Researcher: An arginine stands at one end of a largely hydrophobic helical face on our target, a putative bacterial pterin-4-alpha-carbinolamine dehydratase. How does the minibinder meet it?

Target: MTRRRLLDEHEIDELVEAHPRWRREGDRLVAVFDFADFTAAFAWMTAVALISERLDHHPDWSNSWNHVEVRLSTHSAGGVTDLDRAWVDAVEALELTPRT

Starting binder: MDENELIYIIANAVAFVLRAVERGMSIKDAIKAFKNSDNEELKSYYKAYKKFKKLAKEAPKIESKLQRRLISIGLSIIDSLLSGKQ

Predicted starting complex, target first:
């Protein structure tokens, strides 16, 4: 069973500092990713989809050609939790590097 | 098998197929072109595709339900890309 503990403000600050692509937007974490082309973006999205299935935790996201926007929170907890942190950590560890 | 490694293999196998489709190549022609390419990225796509095919063949024998599920997702994506439906 995956834990859903809300992160405090210090923990969120540390997460955003560790992963500069991400920022806090209200009760969500938000990031944008740009890739060289659609193939690179879709390969990354495939890896992220697989991580999401492993964690049983899925983002709200959109894709337009090489551009991907991700919005992440734990809706049942009303904010950013340790599960969101685990998701961000796993995704940022991927070796499928966006251009930016 | 490490799940991170499996995820990497699946993602790059999908990239192999998508690159082949993008270039108007059959899988057979893409194998020929990418296997011996001077481009390291294309060779990596080929190597991952080859590993994925073996894993997909062995999937019924894999004990981990999670790994079988991840492989199944990869197969579904690849089958859709090769069907020509967009």
């Amino acid at each position: 069973m995956t834990r859903r503990r809300l992160l405090d403000e210090h923990e969120i600050d540390e997460l955003v500092e560790a992963h500069p692509r991400w920022r806090r937007e209200g009760d969500r974490l938000v990031a944008v990713f740009d890739f060289a082309d659609f193939t690179a973006a879709f390969a990354w999205m495939t890896a992220v989809a697989l991580i999401s299935e492993r964690l049983d935790h899925h983002p709200d996201w959109s894709n337009s050609w090489n551009h991907v926007e991700v919005r992440l929170s734990t809706h049942s907890a009303g904010g950013v939790t340790d599960l969101d942190r685990a998701w961000v950590d796993a995704v940022e560890a991927l070796e499928l590097t966006p251009r930016t | 098998m490490d799940e991170n490694e499996l995820i990497y293999i699946i993602a790059n196998a999908v990239a192999f197929v998508l690159r082949a489709v993008e270039r108007g190549m059959s899988i057979k022609d893409a194998i020929k072109a990418f296997k011996n390419s001077d481009n390291e990225e294309l060779k990596s796509y080929y190597k991952a595709y080859k590993k994925f095919k073996k894993l997909a063949k062995e999937a019924p024998k894999i004990e981990s339900k999670l790994q079988r599920r991840l492989i199944s997702i990869g197969l579904s994506i690849i089958d859709s890309l090769l069907s020509g439906k967009q």

Modeller: That is target Arg54. Binder helices 1 and 4 cover the face beside it, from target Phe38 and Phe42 to Ala47 and Leu50. Every structure and outcome here is computed, not measured. Each mutant is made from the running best binder and compared with it.

Researcher: What does asparagine in place of Arg69 do?

Modeller: It is predicted to weaken binding. The helix 4 arginine forms a salt bridge with target Glu53, which short, neutral asparagine cannot replace.

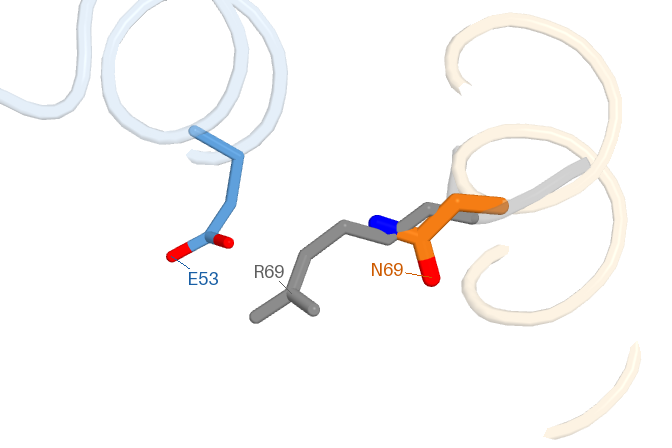
Asparagine (orange) in place of binder Arg69 (gray), with target Glu53 (blue). These views use one predicted model apiece and draw its polar contacts as dashes; the text goes by what most predictions agree on, which may be fewer bonds.

Researcher: And phenylalanine in place of Ala11, with isoleucine in place of Arg69?

Modeller: Predicted affinity falls sharply, and no reliable pose emerges. A ring may not fit where alanine meets target Ala47, and isoleucine cannot pair with target Glu53.

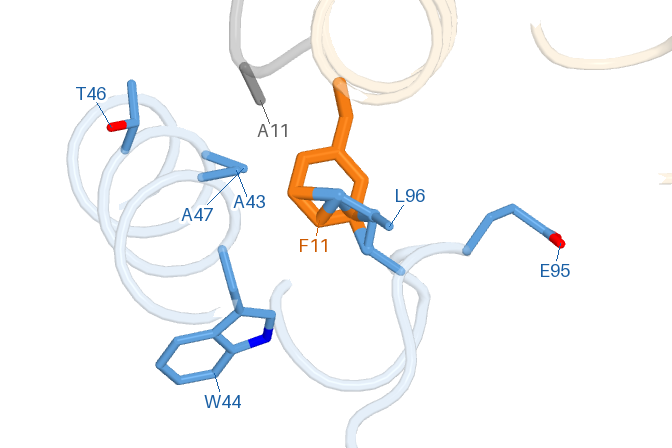
Phenylalanine in place of Ala11, near target Ala43 and Ala47.

Researcher: Alanine in place of Arg19, and histidine in place of Leu66?

Modeller: The pair is computed to be unfavorable. Position 19 loses its salt bridge to target Asp37, while histidine, like leucine, lies against target Arg54. Other contacts shift too, leaving the cause uncertain.

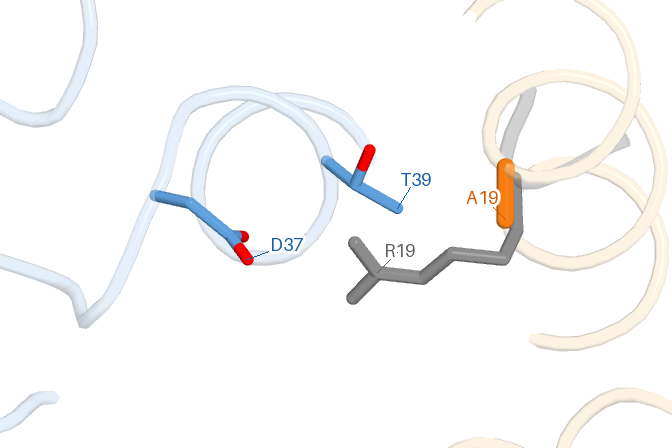
Alanine in place of Arg19, beside target Asp37 and Thr39.

Researcher: What about aspartate in place of Leu70?

Modeller: It is predicted to strengthen binding and becomes the running best. Aspartate still touches target Leu50 and adds a salt bridge to target Arg54, as does binder Glu3. This charge pairing probably outweighs the loss of some helix 1 packing and binder Asn4's hydrogen bond.

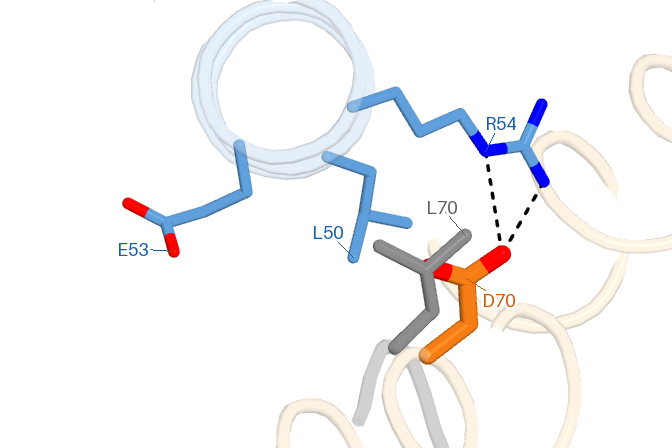
Aspartate in place of Leu70, with target Leu50, Glu53 and Arg54.

Researcher: Leucine in place of Gly84?

Modeller: It scores below the running best. Neither residue holds a target contact. The bridge from binder Arg69 to target Glu53 disappears, but the contacts do not show why.

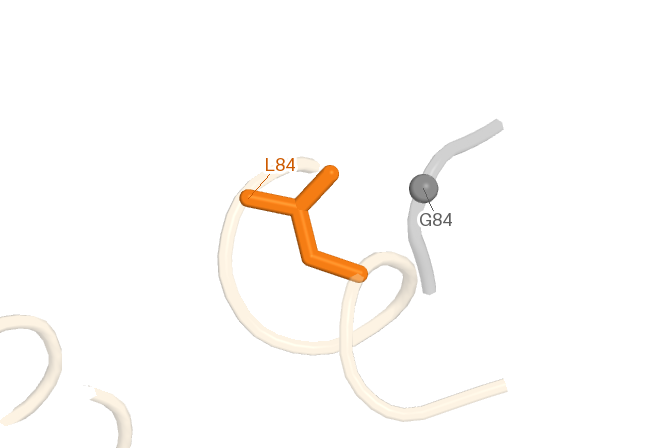
Leucine in place of Gly84, with no target residue close enough to draw.

Researcher: Asparagine in place of Arg69, now with lysine in place of Ile77?

Modeller: This is expected to reduce affinity greatly, and the binder's placement becomes uncertain. Besides removing target Glu53's partner, it puts a charge where isoleucine meets target Phe42, plausibly a second penalty.

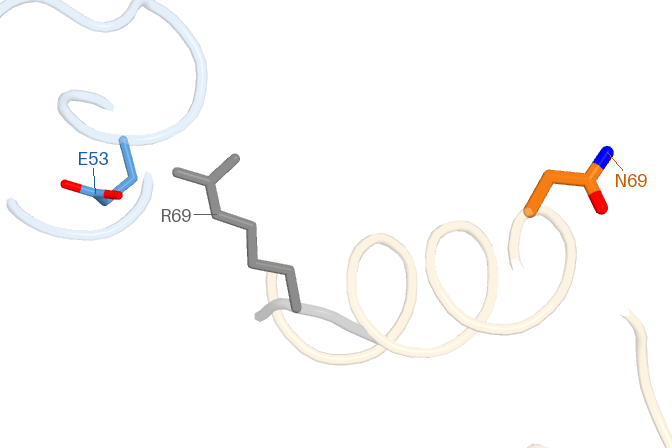
Asparagine in place of Arg69, overlaid on the earlier pose, near target Glu53.

Researcher: Tyrosine in place of Asn12, and alanine in place of Glu22?

Modeller: The mutant scores far lower, without a dependable pose. Asparagine only grazes target Leu96, while glutamate hydrogen-bonds to target Thr39. Either the added bulk or the missing bond could be responsible.

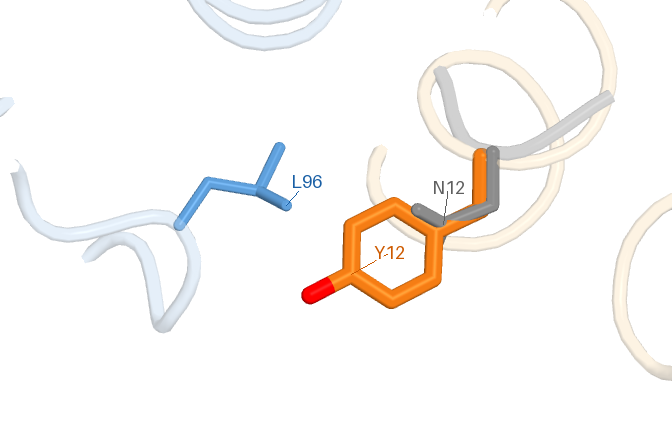
Tyrosine in place of Asn12, beside target Leu96.

Researcher: How do valine in place of Leu18 and leucine in place of Met25 fare?

Modeller: Predicted affinity rises, and both carry forward. Valine keeps leucine's contacts with target Phe38, Thr39 and Phe42, and binder Val14 now reaches target Thr46, perhaps through closer seating. Loop position 25 has no stable contact either way, but neither mutation can be credited alone.

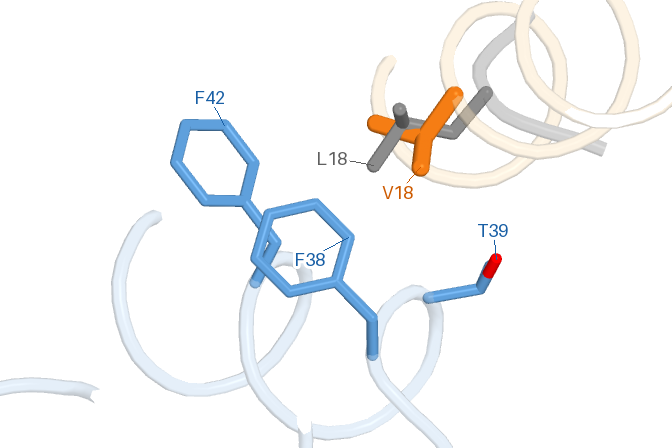
Valine in place of Leu18, against target Phe38, Thr39 and Phe42.

Researcher: Threonine in place of Ile7, with serine in place of Glu22?

Modeller: Together they are computed to be strongly unfavorable. Threonine still meets target Ala47 and Leu50, and trades packing against target Arg54 for a hydrogen bond. Serine loses the bond to target Thr39. That loss and poorer hydrophobic cover may both matter.

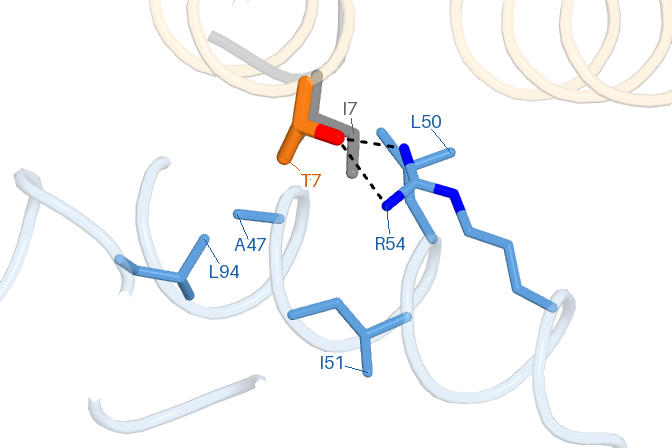
Threonine in place of Ile7, near target Ala47, Leu50 and Arg54.

Researcher: Leucine in place of Tyr8, and lysine in place of Arg19?

Modeller: They are expected to enhance affinity, giving a new running best. Leucine stays against target Glu95 and Leu96 without tyrosine's hydrogen bond to the backbone. Lysine keeps the bridge to target Asp37 but drops a hydrogen bond to target Thr39. Binder Ala11 regains target Ala47, suggesting a better fit.

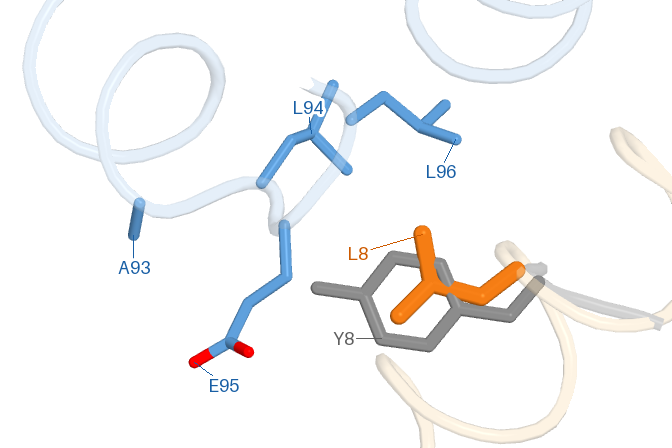
Leucine in place of Tyr8, beside target Glu95 and Leu96.

Researcher: Aspartate in place of Ala11, plus threonine in place of Tyr45?

Modeller: Predicted affinity drops steeply, with no trustworthy pose. Alanine nestles against target Ala43 and Ala47, where burying a charge is probably costly. Threonine may also fall short of target Thr39, which tyrosine reaches from helix 3.

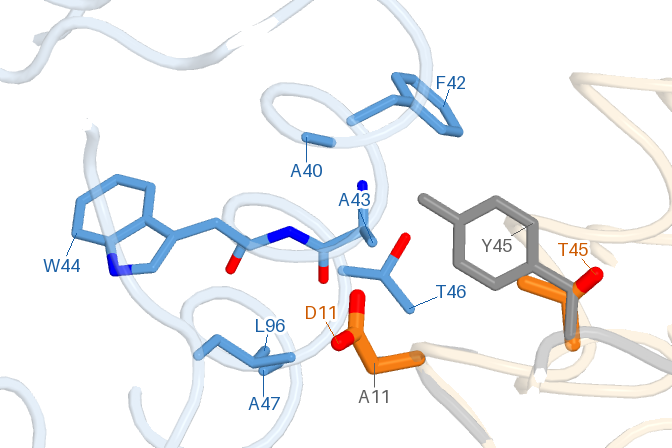
Aspartate in place of Ala11 and threonine in place of Tyr45, overlaid on the earlier pose, near target Phe42, Ala43 and Ala47.

Researcher: Lysine in place of Tyr45, and glycine in place of Ile77?

Modeller: This is predicted to weaken binding greatly, and the complex is unresolved. The original residues cover target Thr39 and Phe42 respectively. Glycine offers no side chain for packing and may also loosen helix 4.

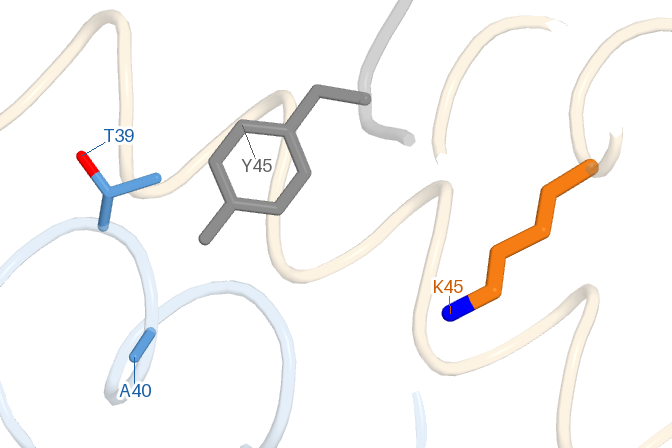
Lysine in place of Tyr45, overlaid on the earlier pose, with target Thr39 and Ala40.

Researcher: Asparagine in place of Lys19, with glutamate in place of Leu66?

Modeller: That scores below the running best. The bridge to target Asp37 goes, and glutamate gains contact with target Arg54 without forming a salt bridge. Which mutation costs more is unclear.

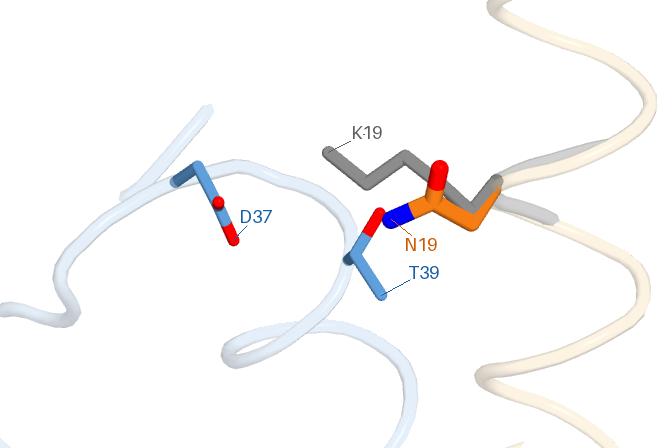
Asparagine in place of Lys19, near target Asp37 and Thr39.

Researcher: Valine in place of Ala15, and glycine in place of Leu66?

Modeller: The combination is computed to be highly unfavorable, with no convincing placement. Alanine skims target Thr39 and Ala43, so valine may crowd them. Binder Leu66 has no lasting contact, but glycine could destabilize its helix.

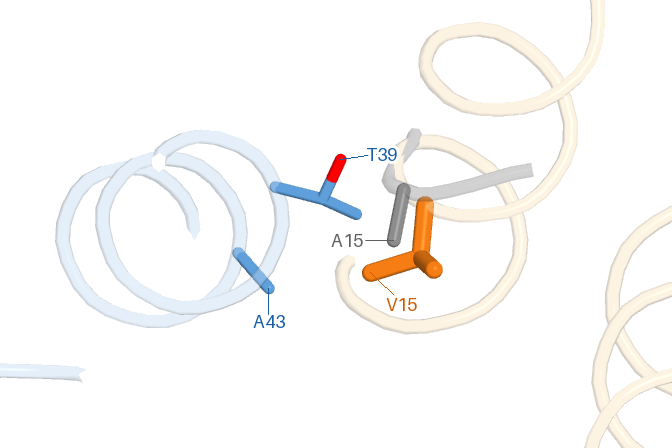
Valine in place of Ala15, beside target Thr39 and Ala43.

Researcher: What about serine in place of Lys19?

Modeller: Predicted affinity is essentially unchanged, and lysine stays. Serine loses the bridge to target Asp37 and only brushes target Thr39. That bridge therefore seems dispensable, hinting that position 66 contributed when the two positions changed together.

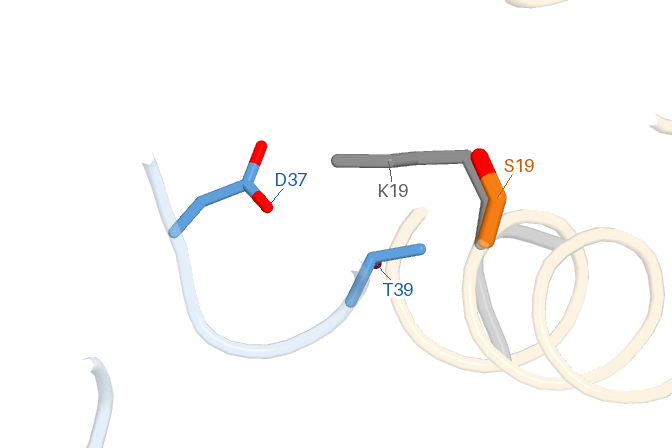
Serine in place of Lys19, with target Asp37 and Thr39.

Researcher: Leucine in place of both Val18 and Asp70?

Modeller: The double reversal scores far below the running best. Position 18 keeps its partners, but target Arg54 loses its bridges to binder Asp70 and Glu3. Binder Asn4's restored hydrogen bond apparently cannot compensate, though bulk at 18 may contribute.

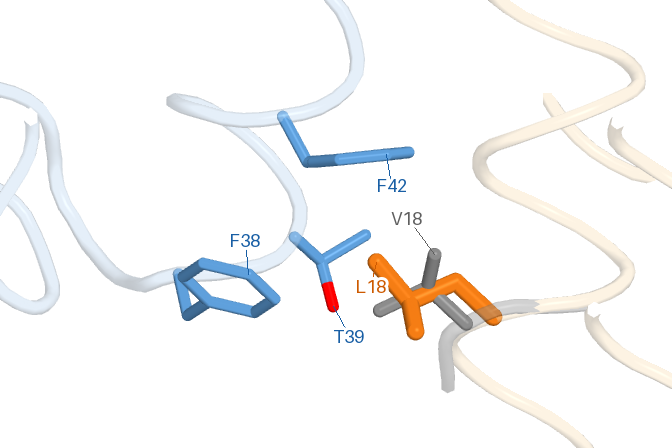
Leucine in place of Val18, against target Phe38, Thr39 and Phe42.

Researcher: Leucine in place of Ile7?

Modeller: It is expected to reduce affinity. The side chain keeps target Leu50 but shifts from target Ala47 to Ile51, while binder Ala11 and Asp70 lose packing. Shape seems to matter alongside hydrophobicity.

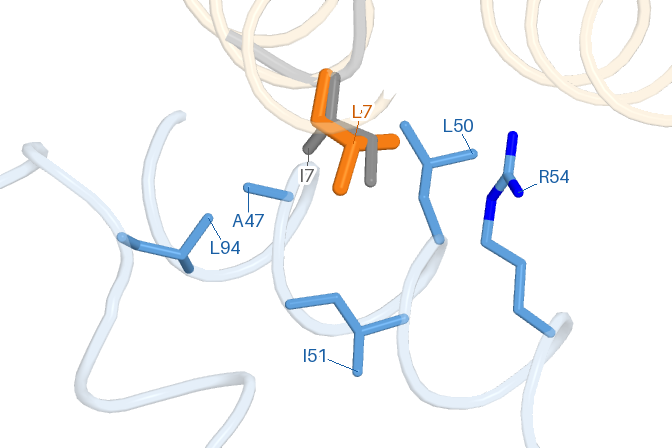
Leucine in place of Ile7, near target Ala47, Leu50 and Ile51.

Researcher: Histidine in place of Tyr45?

Modeller: Predicted affinity falls. Tyrosine rests on target Thr39, which the smaller, more polar ring hardly reaches, so lost packing is the likely cause.

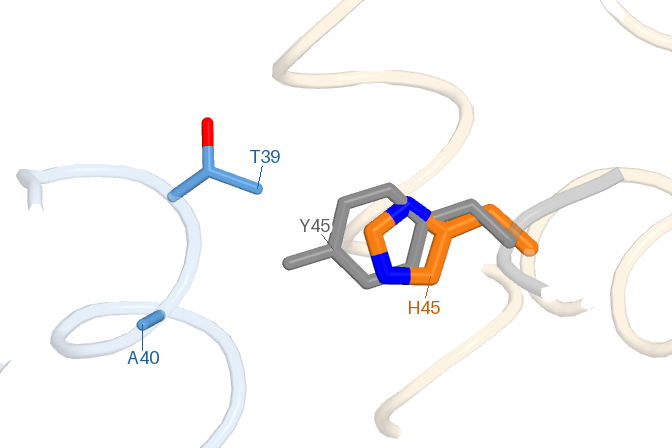
Histidine in place of Tyr45, beside target Thr39 and Ala40.

Researcher: Asparagine in place of Glu3, and alanine in place of Ile10?

Modeller: They are predicted to weaken binding. Asparagine touches target Arg54 without the salt bridge, and alanine gives up most of the contact with target Leu50. Either loss could explain it.

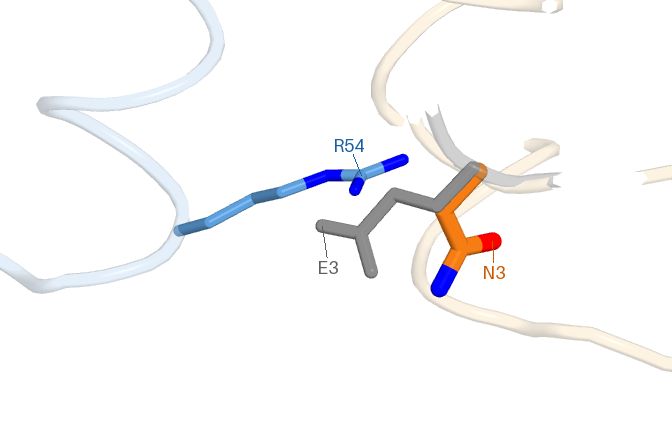
Asparagine in place of Glu3, with target Arg54.

Researcher: Which design comes out best overall?

Modeller: The one carrying Leu8, Val18, Lys19, Leu25 and Asp70. It scores far above the start, with a confidently predicted interface.

Its sequence: MDENELILIIANAVAFVVKAVERGLSIKDAIKAFKNSDNEELKSYYKAYKKFKKLAKEAPKIESKLQRRDISIGLSIIDSLLSGKQ

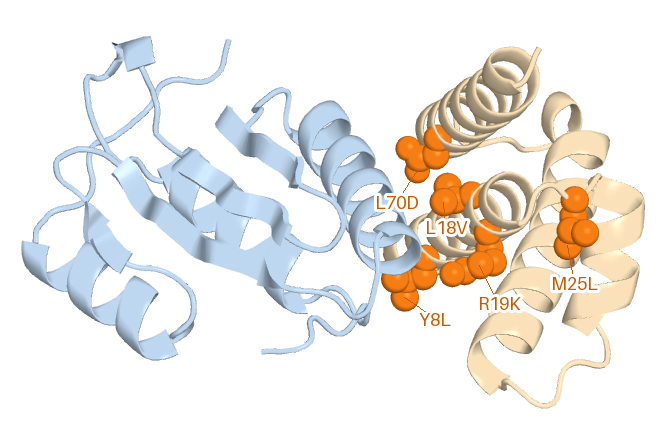
The final complex, with the target pale blue, the binder pale orange and side chains that differ from the start as orange spheres.

Researcher: So what does this target want from a binder?

Modeller: The predictions favor complementary charges at one end: acids at binder positions 3 and 70 for target Arg54, and arginine at binder position 69 for target Glu53. Pairing with target Asp37 appears optional.

Along the hydrophobic face, they favor isoleucine at binder position 7 and tyrosine at 45. Less certainly, since these changed in pairs, they favor isoleucine at 10 and 77, leucine at 8, valine at 18, small alanines at 11 and 15, and glutamate at 22 to hydrogen-bond with target Thr39. They argue against bulk or charge at the tight nonpolar contacts, glycine substitutions within helix 4, and breaking the salt bridges to target Glu53 and Arg54.